# Designing a minibinder against an O-methyltransferase

The target is an O-methyltransferase from Alteromonadales.

Target sequence: MKYIKDTLVLSTLESLYQDASHDFKKMFPLIFKFLFSKLKPKDCQNAYLPIDKNQGEFLYDYIVSNNSKNIVEFGTSFGISTIYLAAGAREIGGHVITTELVAEKCKVAMSNFHKCNLAEFIKLKQGDALETLANYQDEIDLLVLDGWGELYLPILKLLEPRLSDGALVYADNASFPGMRPYMAYVTEKSENFETKIVKVKKGKVAVSTYRAQ

Starting binder sequence: SNLSPEEQAAKAKRAAELIKDLVDLAEEVYNKFDAKVDAGLPTNIPANVDELQAAFNKIKDHLNGDDLGELATKLLELGEINHEQRDARAAARQ

Backbone model:
Amino acid sequence: MKYIKDTLVLSTLESLYQDASHDFKKMFPLIFKFLFSKLKPKDCQNAYLPIDKNQGEFLYDYIVSNNSKNIVEFGTSFGISTIYLAAGAREIGGHVITTELVAEKCKVAMSNFHKCNLAEFIKLKQGDALETLANYQDEIDLLVLDGWGELYLPILKLLEPRLSDGALVYADNASFPGMRPYMAYVTEKSENFETKIVKVKKGKVAVSTYRAQ
Amino acid sequence: SNLSPEEQAAKAKRAAELIKDLVDLAEEVYNKFDAKVDAGLPTNIPANVDELQAAFNKIKDHLNGDDLGELATKLLELGEINHEQRDARAAARQ
């Protein structure tokens, strides 16, 4: 398994994980409310559950080992997953396109990308992912879905024509509310995906391989 | 961390027990809420949230980031089950 060795990248990630630990505790009132009532879309827009270190290391290793040059991510947030992706892209001459709705998150994420010298491998598009990615025309070797689960299936359908044969689709938080249409599509309804459910420390990930028919 | 492997294992075991206790409490609080809804009695979601938040506040400093993620996932899975059960009962009345 290949690992990030750049100490500036590693120290930036460590700082981000420390910040995330403090902010994550603030989500628990929302999680408790969810036990009793369904959440509205606006309740979820500030939700923050970043990938864990093992997930980030998997994505880095996958990119380098499979030469995944064209990487698209839904859900930049403050940039943890994006940094893992861009560190991998840098090793192999690839690039990351990532999209985030919230302007403040985009500003913080870009600052973090500059701090670890990865900004030149990242194109951050601020806005609704269905608009910012609507005209994407290149092949996609790796698609990372790490945002609001109700958008996973619309985004997948928008981008499916661009998926290369053997492309990986990494969908975090597979057990979260709103994921059911996406999960039904990639496990049952489409014949173009081979999907595995992977248990991680923070729950479940749907890891799908696209097979052109 | 400066903890020995044995100390790390004990800390992990304690965290797992605390997570289980809070998830069990969340299920118990939900079941009481659900019984009130079924009986047509008044409910108080903010008070239910406050009770769970107080229990969380007592244990949160014993939980690392991975523990917090596990707790969040278990609670979200419980919430999904809760909503499925209520939706199924509502559909059966239709």
């Amino acid at each position: 398994m290949k690992y990030i060795k750049d100490t500036l990248v590693l120290s930036t990630l460590e700082s981000l994980y420390q910040d995330a630990s403090h902010d994550f505790k603030k989500m628990f009132p929302l999680i408790f409310k969810f036990l009793f009532s369904k959440l509205k879309p606006k309740d979820c827009q500030n939700a923050y559950l970043p990938i864990d270190k093992n997930q980030g290391e998997f994505l880095y290793d996958y990119i380098v080992s499979n030469n995944s040059k064209n990487i698209v991510e839904f859900g930049t947030s403050f940039g943890i997953s994006t940094i893992y992706l861009a560190a991998g892209a840098r090793e192999i001459g690839g690039h990351v396109i990532t999209t985030e709705l919230v302007a403040e998150k985009c500003k913080v994420a870009m600052s973090n990308f500059h701090k670890c010298n990865l900004a030149e491998f990242i194109k951050l598009k601020q806005g609704d992912a269905l608009e910012t990615l609507a005209n994407y025309q290149d092949e996609i070797d790796l698609l990372v879905l790490d945002g609001w689960g109700e958008l996973y299936l619309p985004i997948l359908k928008l981008l499916e024509p661009r998926l290369s044969d053997g492309a990986l689709v990494y969908a975090d938080n597979a057990s979260f509310p709103g994921m059911r249409p996406y999960m039904a599509y990639v496990t049952e309804k489409s014949e173009n995906f081979e999907t595995k459910i992977v248990k991680v420390k923070k729950g479940k990930v749907a890891v799908s391989t696209y097979r052109a028919q | 961390s400066n903890l020995s492997p044995e100390e790390q294992a004990a800390k992990a075991k304690r965290a797992a027990e605390l997570i289980k206790d809070l998830v069990d409490l969340a299920e118990e609080v939900y079941n009481k809420f659900d019984a009130k809804v079924d009986a047509g009695l008044p409910t108080n979601i903010p008070a239910n949230v406050d009770e769970l938040q107080a229990a969380f506040n007592k244990i949160k400093d014993h939980l690392n980031g991975d523990d917090l993620g596990e707790l969040a996932t278990k609670l979200l899975e419980l919430g999904e089950i809760n909503h499925e059960q209520r939706d199924a009962r509502a559909a059966a009345r239709q």

Every structure and binding outcome here is a computed prediction, and none has been measured.

## The hydrophobic face

Trial 1. What would you expect the binder replacements I45D and E80Q to do to binding, if anything?

Result: Probably nothing, so the starting design remains the baseline. D45 gives up most of the contact I45 has with target F36, while Q80 settles against target P177, which E80 only grazes. A loss and a gain may cancel, or both may be unimportant.

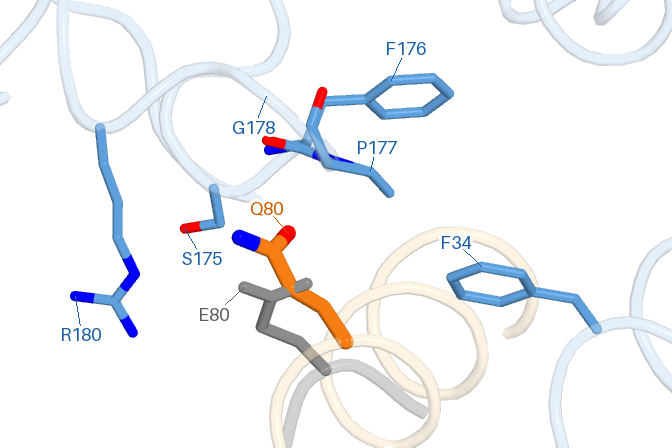
E80Q near target F34, P177 and R180, with the old side chain gray, the new one orange and target residues blue. Dashes in these pictures mark polar contacts in a single prediction; the text counts only contacts that most of the models share.

Trial 2. Do F33W and L71F leave binding unchanged?

Result: Yes, predicted binding is about the same, and the baseline stays. W33 still rests on target F36, and F71 adds target F32 to the existing F28 contact. The larger side chains seem to fit without a net benefit.

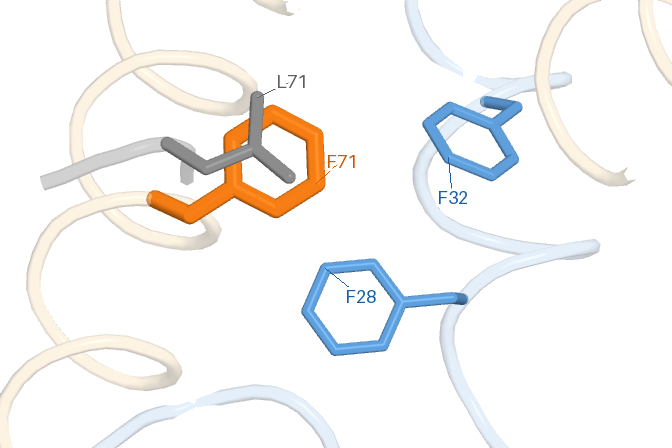
L71F beside target F28 and F32.

Trial 3. For N48I with L76F, what is the direction of any change in binding?

Result: No clear change is predicted, and neither replacement is kept. Position 48 touches target F36 either way. F76 retains target I31, F34 and F176 and adds P177, but binder V49 and Q53 lose contact with target F36 and F32, respectively.

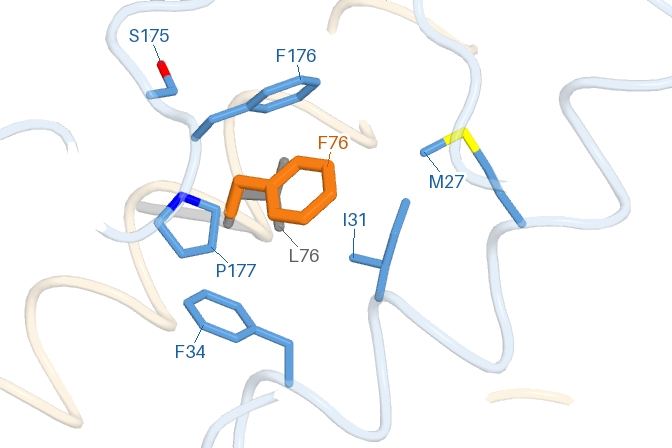
L76F among target I31, F34, F176 and P177.

Trial 4. How would you expect F56Y and E80M to affect binding?

Result: They probably strengthen it, and both enter the baseline. Where E80 only skims the surface, M80 lies against target F34, F176 and P177. Y56 keeps target F28 and F32 but loses K25. A flexible, nonpolar methionine plausibly suits its hydrophobic patch better than glutamate, although the credit cannot be divided between the replacements.

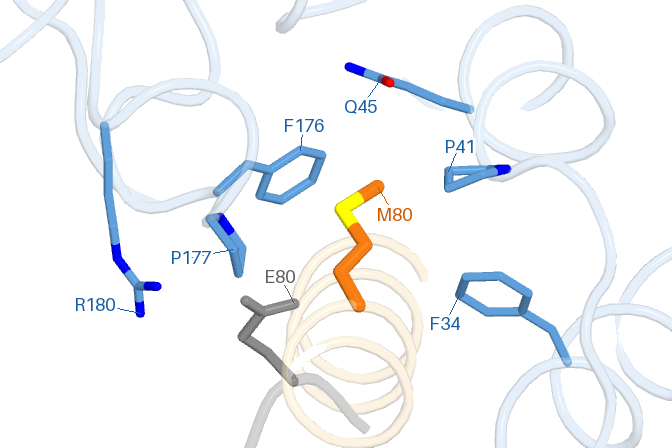
E80M beside target F34, F176 and P177.

Trial 5. Is binding the same after L71E?

Result: No, predicted binding drops sharply, and L71 stays. The leucine sits against target F28, whereas the variant cannot be placed reliably on the target. Burying a negative charge against that ring is a likely cost.

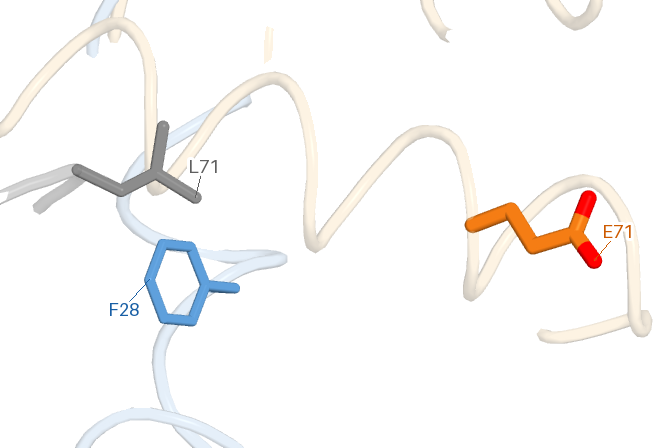
L71E beside target F28, with the variant laid onto the earlier design's pose.

## Around the junction of binder helices 2 and 3

Trial 6. Which way, if either, does N57D move binding?

Result: Neither way to any clear degree in the prediction, so the baseline stands. Neither side chain makes a lasting target contact, which may explain why the added charge is tolerated.

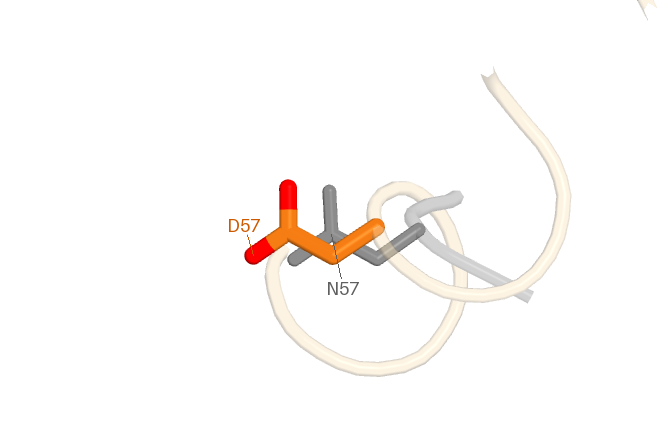
N57D, with no target residue close enough to be drawn.

Trial 7. What, if anything, should D66E do to the strength of binding?

Result: It probably strengthens it, and E66 joins the baseline. D66 touches target K201. E66 keeps that contact, lies against target D52 and hydrogen-bonds to the backbone of target K53. The extra methylene seems to supply useful reach, despite the like charge on D52.

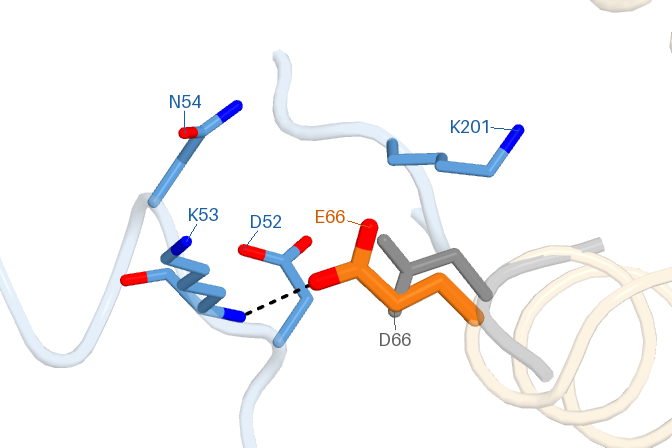
D66E near target D52, K53 and K201.

Trial 8. Do E66Q and L75W leave binding as it is?

Result: No, predicted binding goes down, and both are set aside. Q66 preserves the hydrogen bond to target K53 but loses K201 and gains Y17. W75 meets the same target residues as leucine: F28, I31 and F32. Either the lost charge or crowding by tryptophan could be responsible.

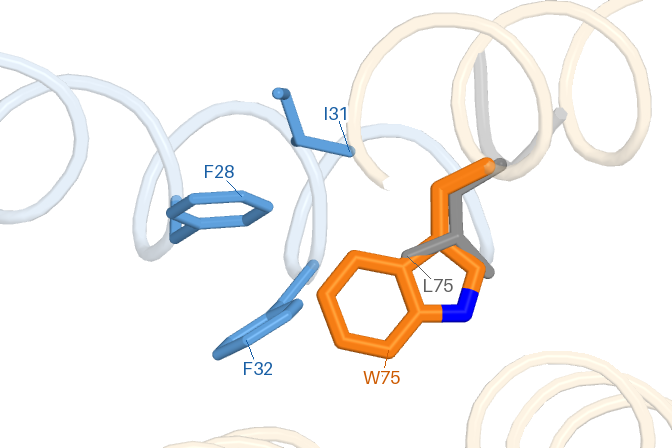
L75W against target F28, I31 and F32.

Trial 9. For the D67A variant, in which direction does binding shift, if at all?

Result: Steeply downward in the prediction, so D67 stays. Alanine removes a salt bridge to target K201. Binder E66 also loses its contact with that lysine, and E70 its salt bridge, suggesting that D67 supports a whole acidic cluster.

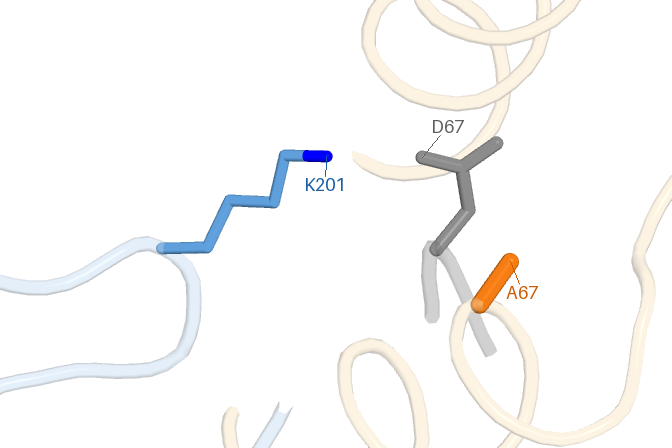
D67A beside target K201.

## Along binder helix 3

Trial 10. What effect on binding would you expect from A72P and M80E?

Result: They probably weaken it greatly, and neither is kept. In the baseline, A72 touches target F28 and M80 covers target F34, F176 and P177. The variant has no dependable bound structure to compare. Proline may disrupt the helix, and glutamate returns charge to a nonpolar patch, but their effects are not separated.

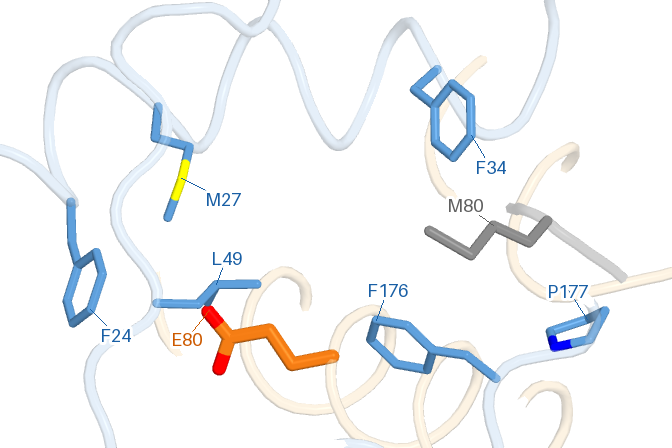
M80E near target F34, F176 and P177, with the variant laid onto the earlier design's pose.

Trial 11. Does binding hold steady with Y30M and T73W?

Result: No, predicted binding falls a long way, and the baseline stays. M30 adds target L35 to its F36 contact. W73 keeps target K202 and exchanges F176 for L49, N173 and G203. Meanwhile, binder L78 and N82 lose their hold on target L35. The bulky ring may displace helix 3, though Y30M could also contribute.

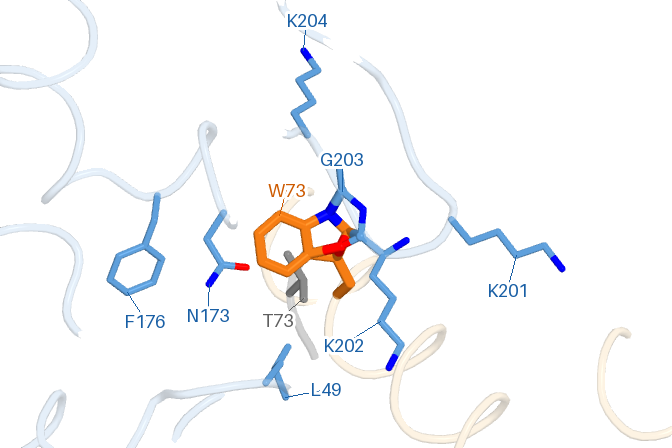
T73W among target L49, N173, F176 and K202.

Trial 12. With E70S, does binding go up, down or neither?

Result: Down, by a large predicted margin, so E70 stays. Glutamate lies along target K201 and K202 and forms a salt bridge with K201. Serine still touches K202 and hydrogen-bonds to the K201 backbone, apparently a poor substitute for the charge pair.

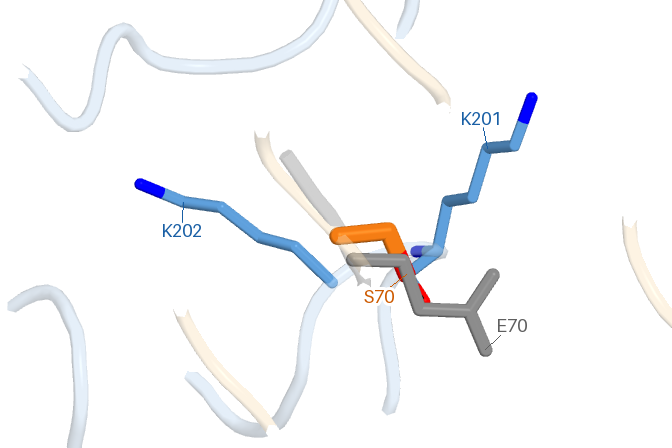
E70S beside target K201 and K202.

Trial 13. What do you expect E84N to do to binding?

Result: It probably weakens it, and E84 is retained. The glutamate forms a salt bridge with target R180, which the shorter, neutral asparagine hardly reaches. Losing that pairing is the likely cause.

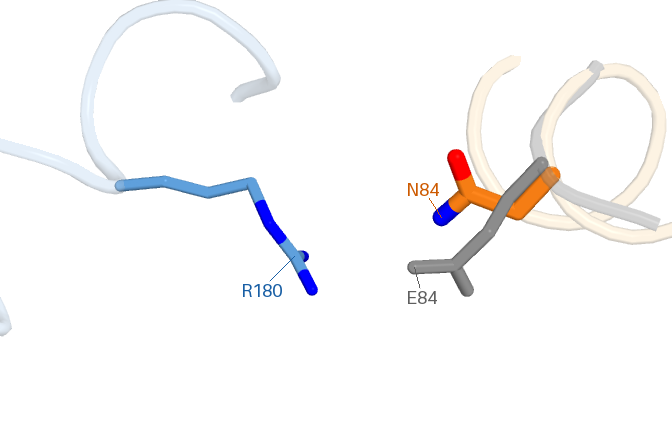
E84N beside target R180, with the old binder laid onto the new pose.

## Around target F24 and F34

Trial 14. Does L68H leave binding unchanged?

Result: No, predicted binding goes up, and H68 enters the baseline. Leucine contacts target F24 and F28, while histidine contacts F24 and K25. A polar ring may suit this border between aromatic and charged side chains, though the contacts alone do not settle the reason. The gain comes despite binder N82 losing its hydrogen bond to the backbone of target L35.

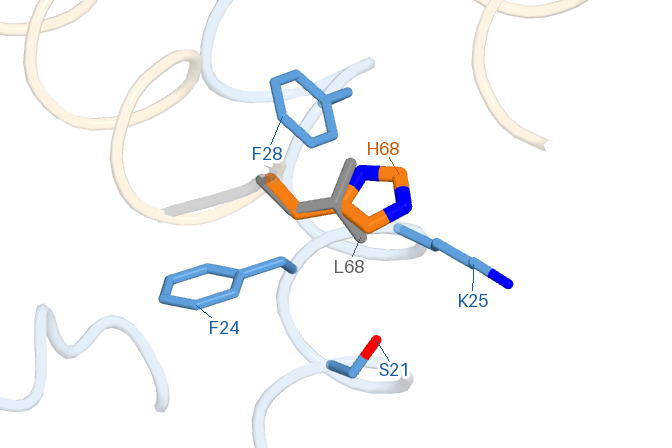
L68H near target F24, K25 and F28.

Trial 15. For M80F, what is the direction of any change in binding?

Result: Downward, with weaker binding predicted, so M80 stays. Both side chains touch target F34, F176 and P177. Binder N82 regains its hydrogen bond, but binder E77 no longer rests against target S175. The rigid ring may fit this patch less well than flexible methionine.

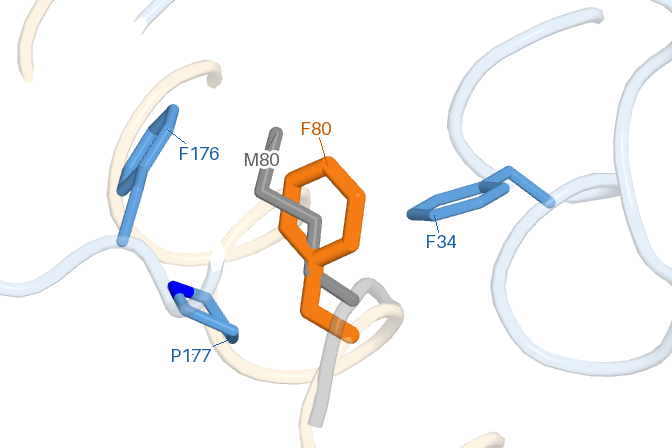
M80F against target F34, F176 and P177.

Trial 16. How would you expect binding to respond to L76W and M80G?

Result: It probably weakens greatly, and the baseline stands. W76 keeps target I31 and F34 and trades L49 for L39 and F176. G80 has no side chain and only brushes target F34 and P177. Uncovering that patch is a plausible cause, but the larger residue at 76 may share the blame.

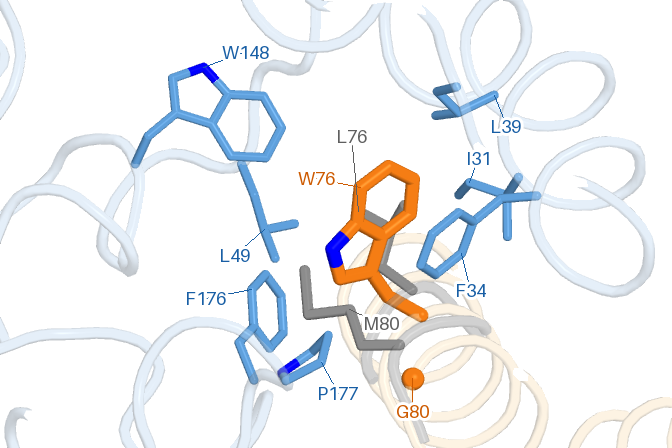
L76W and M80G among target I31, F34, L39, F176 and P177.

## The whole interface

The best design carries F56Y, D66E, L68H and E80M, and is predicted to bind far better than the starting design.

Final binder sequence: SNLSPEEQAAKAKRAAELIKDLVDLAEEVYNKFDAKVDAGLPTNIPANVDELQAAYNKIKDHLNGEDHGELATKLLELGMINHEQRDARAAARQ

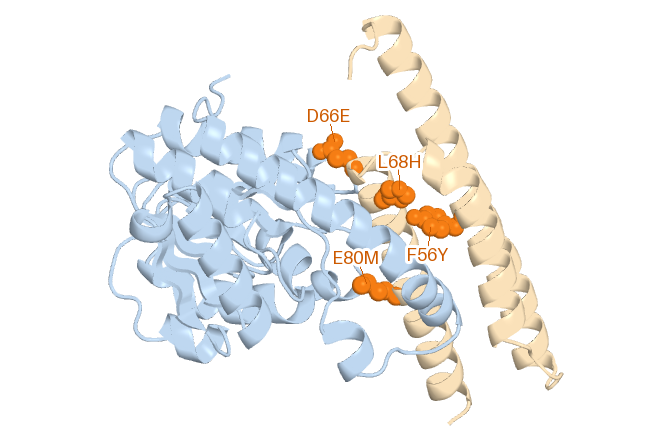
The final complex, with the target pale blue, the binder pale orange and side chains that differ from the start as orange spheres.

The predictions favor a binder that covers the target's exposed hydrophobic residues with nonpolar side chains. Binder helices 1 and 2 surround target F36, while Y56, L71 and L75 gather around target F28. Methionine is the preferred residue tried at binder position 80, facing target F34, F176 and P177. Histidine outperforms leucine at position 68, beside target F24 and K25.

Around this core, the predictions favor acidic side chains with enough reach: binder E66 for the backbone of target K53, D67 and E70 for target K201, and E84 for target R180. They argue against removing those salt bridges, putting a negative charge at position 71 or using phenylalanine at 80. Proline at 72, tryptophan at 73, 75 or 76, and glycine or glutamate at 80 also warrant caution, although each is tested only alongside another replacement.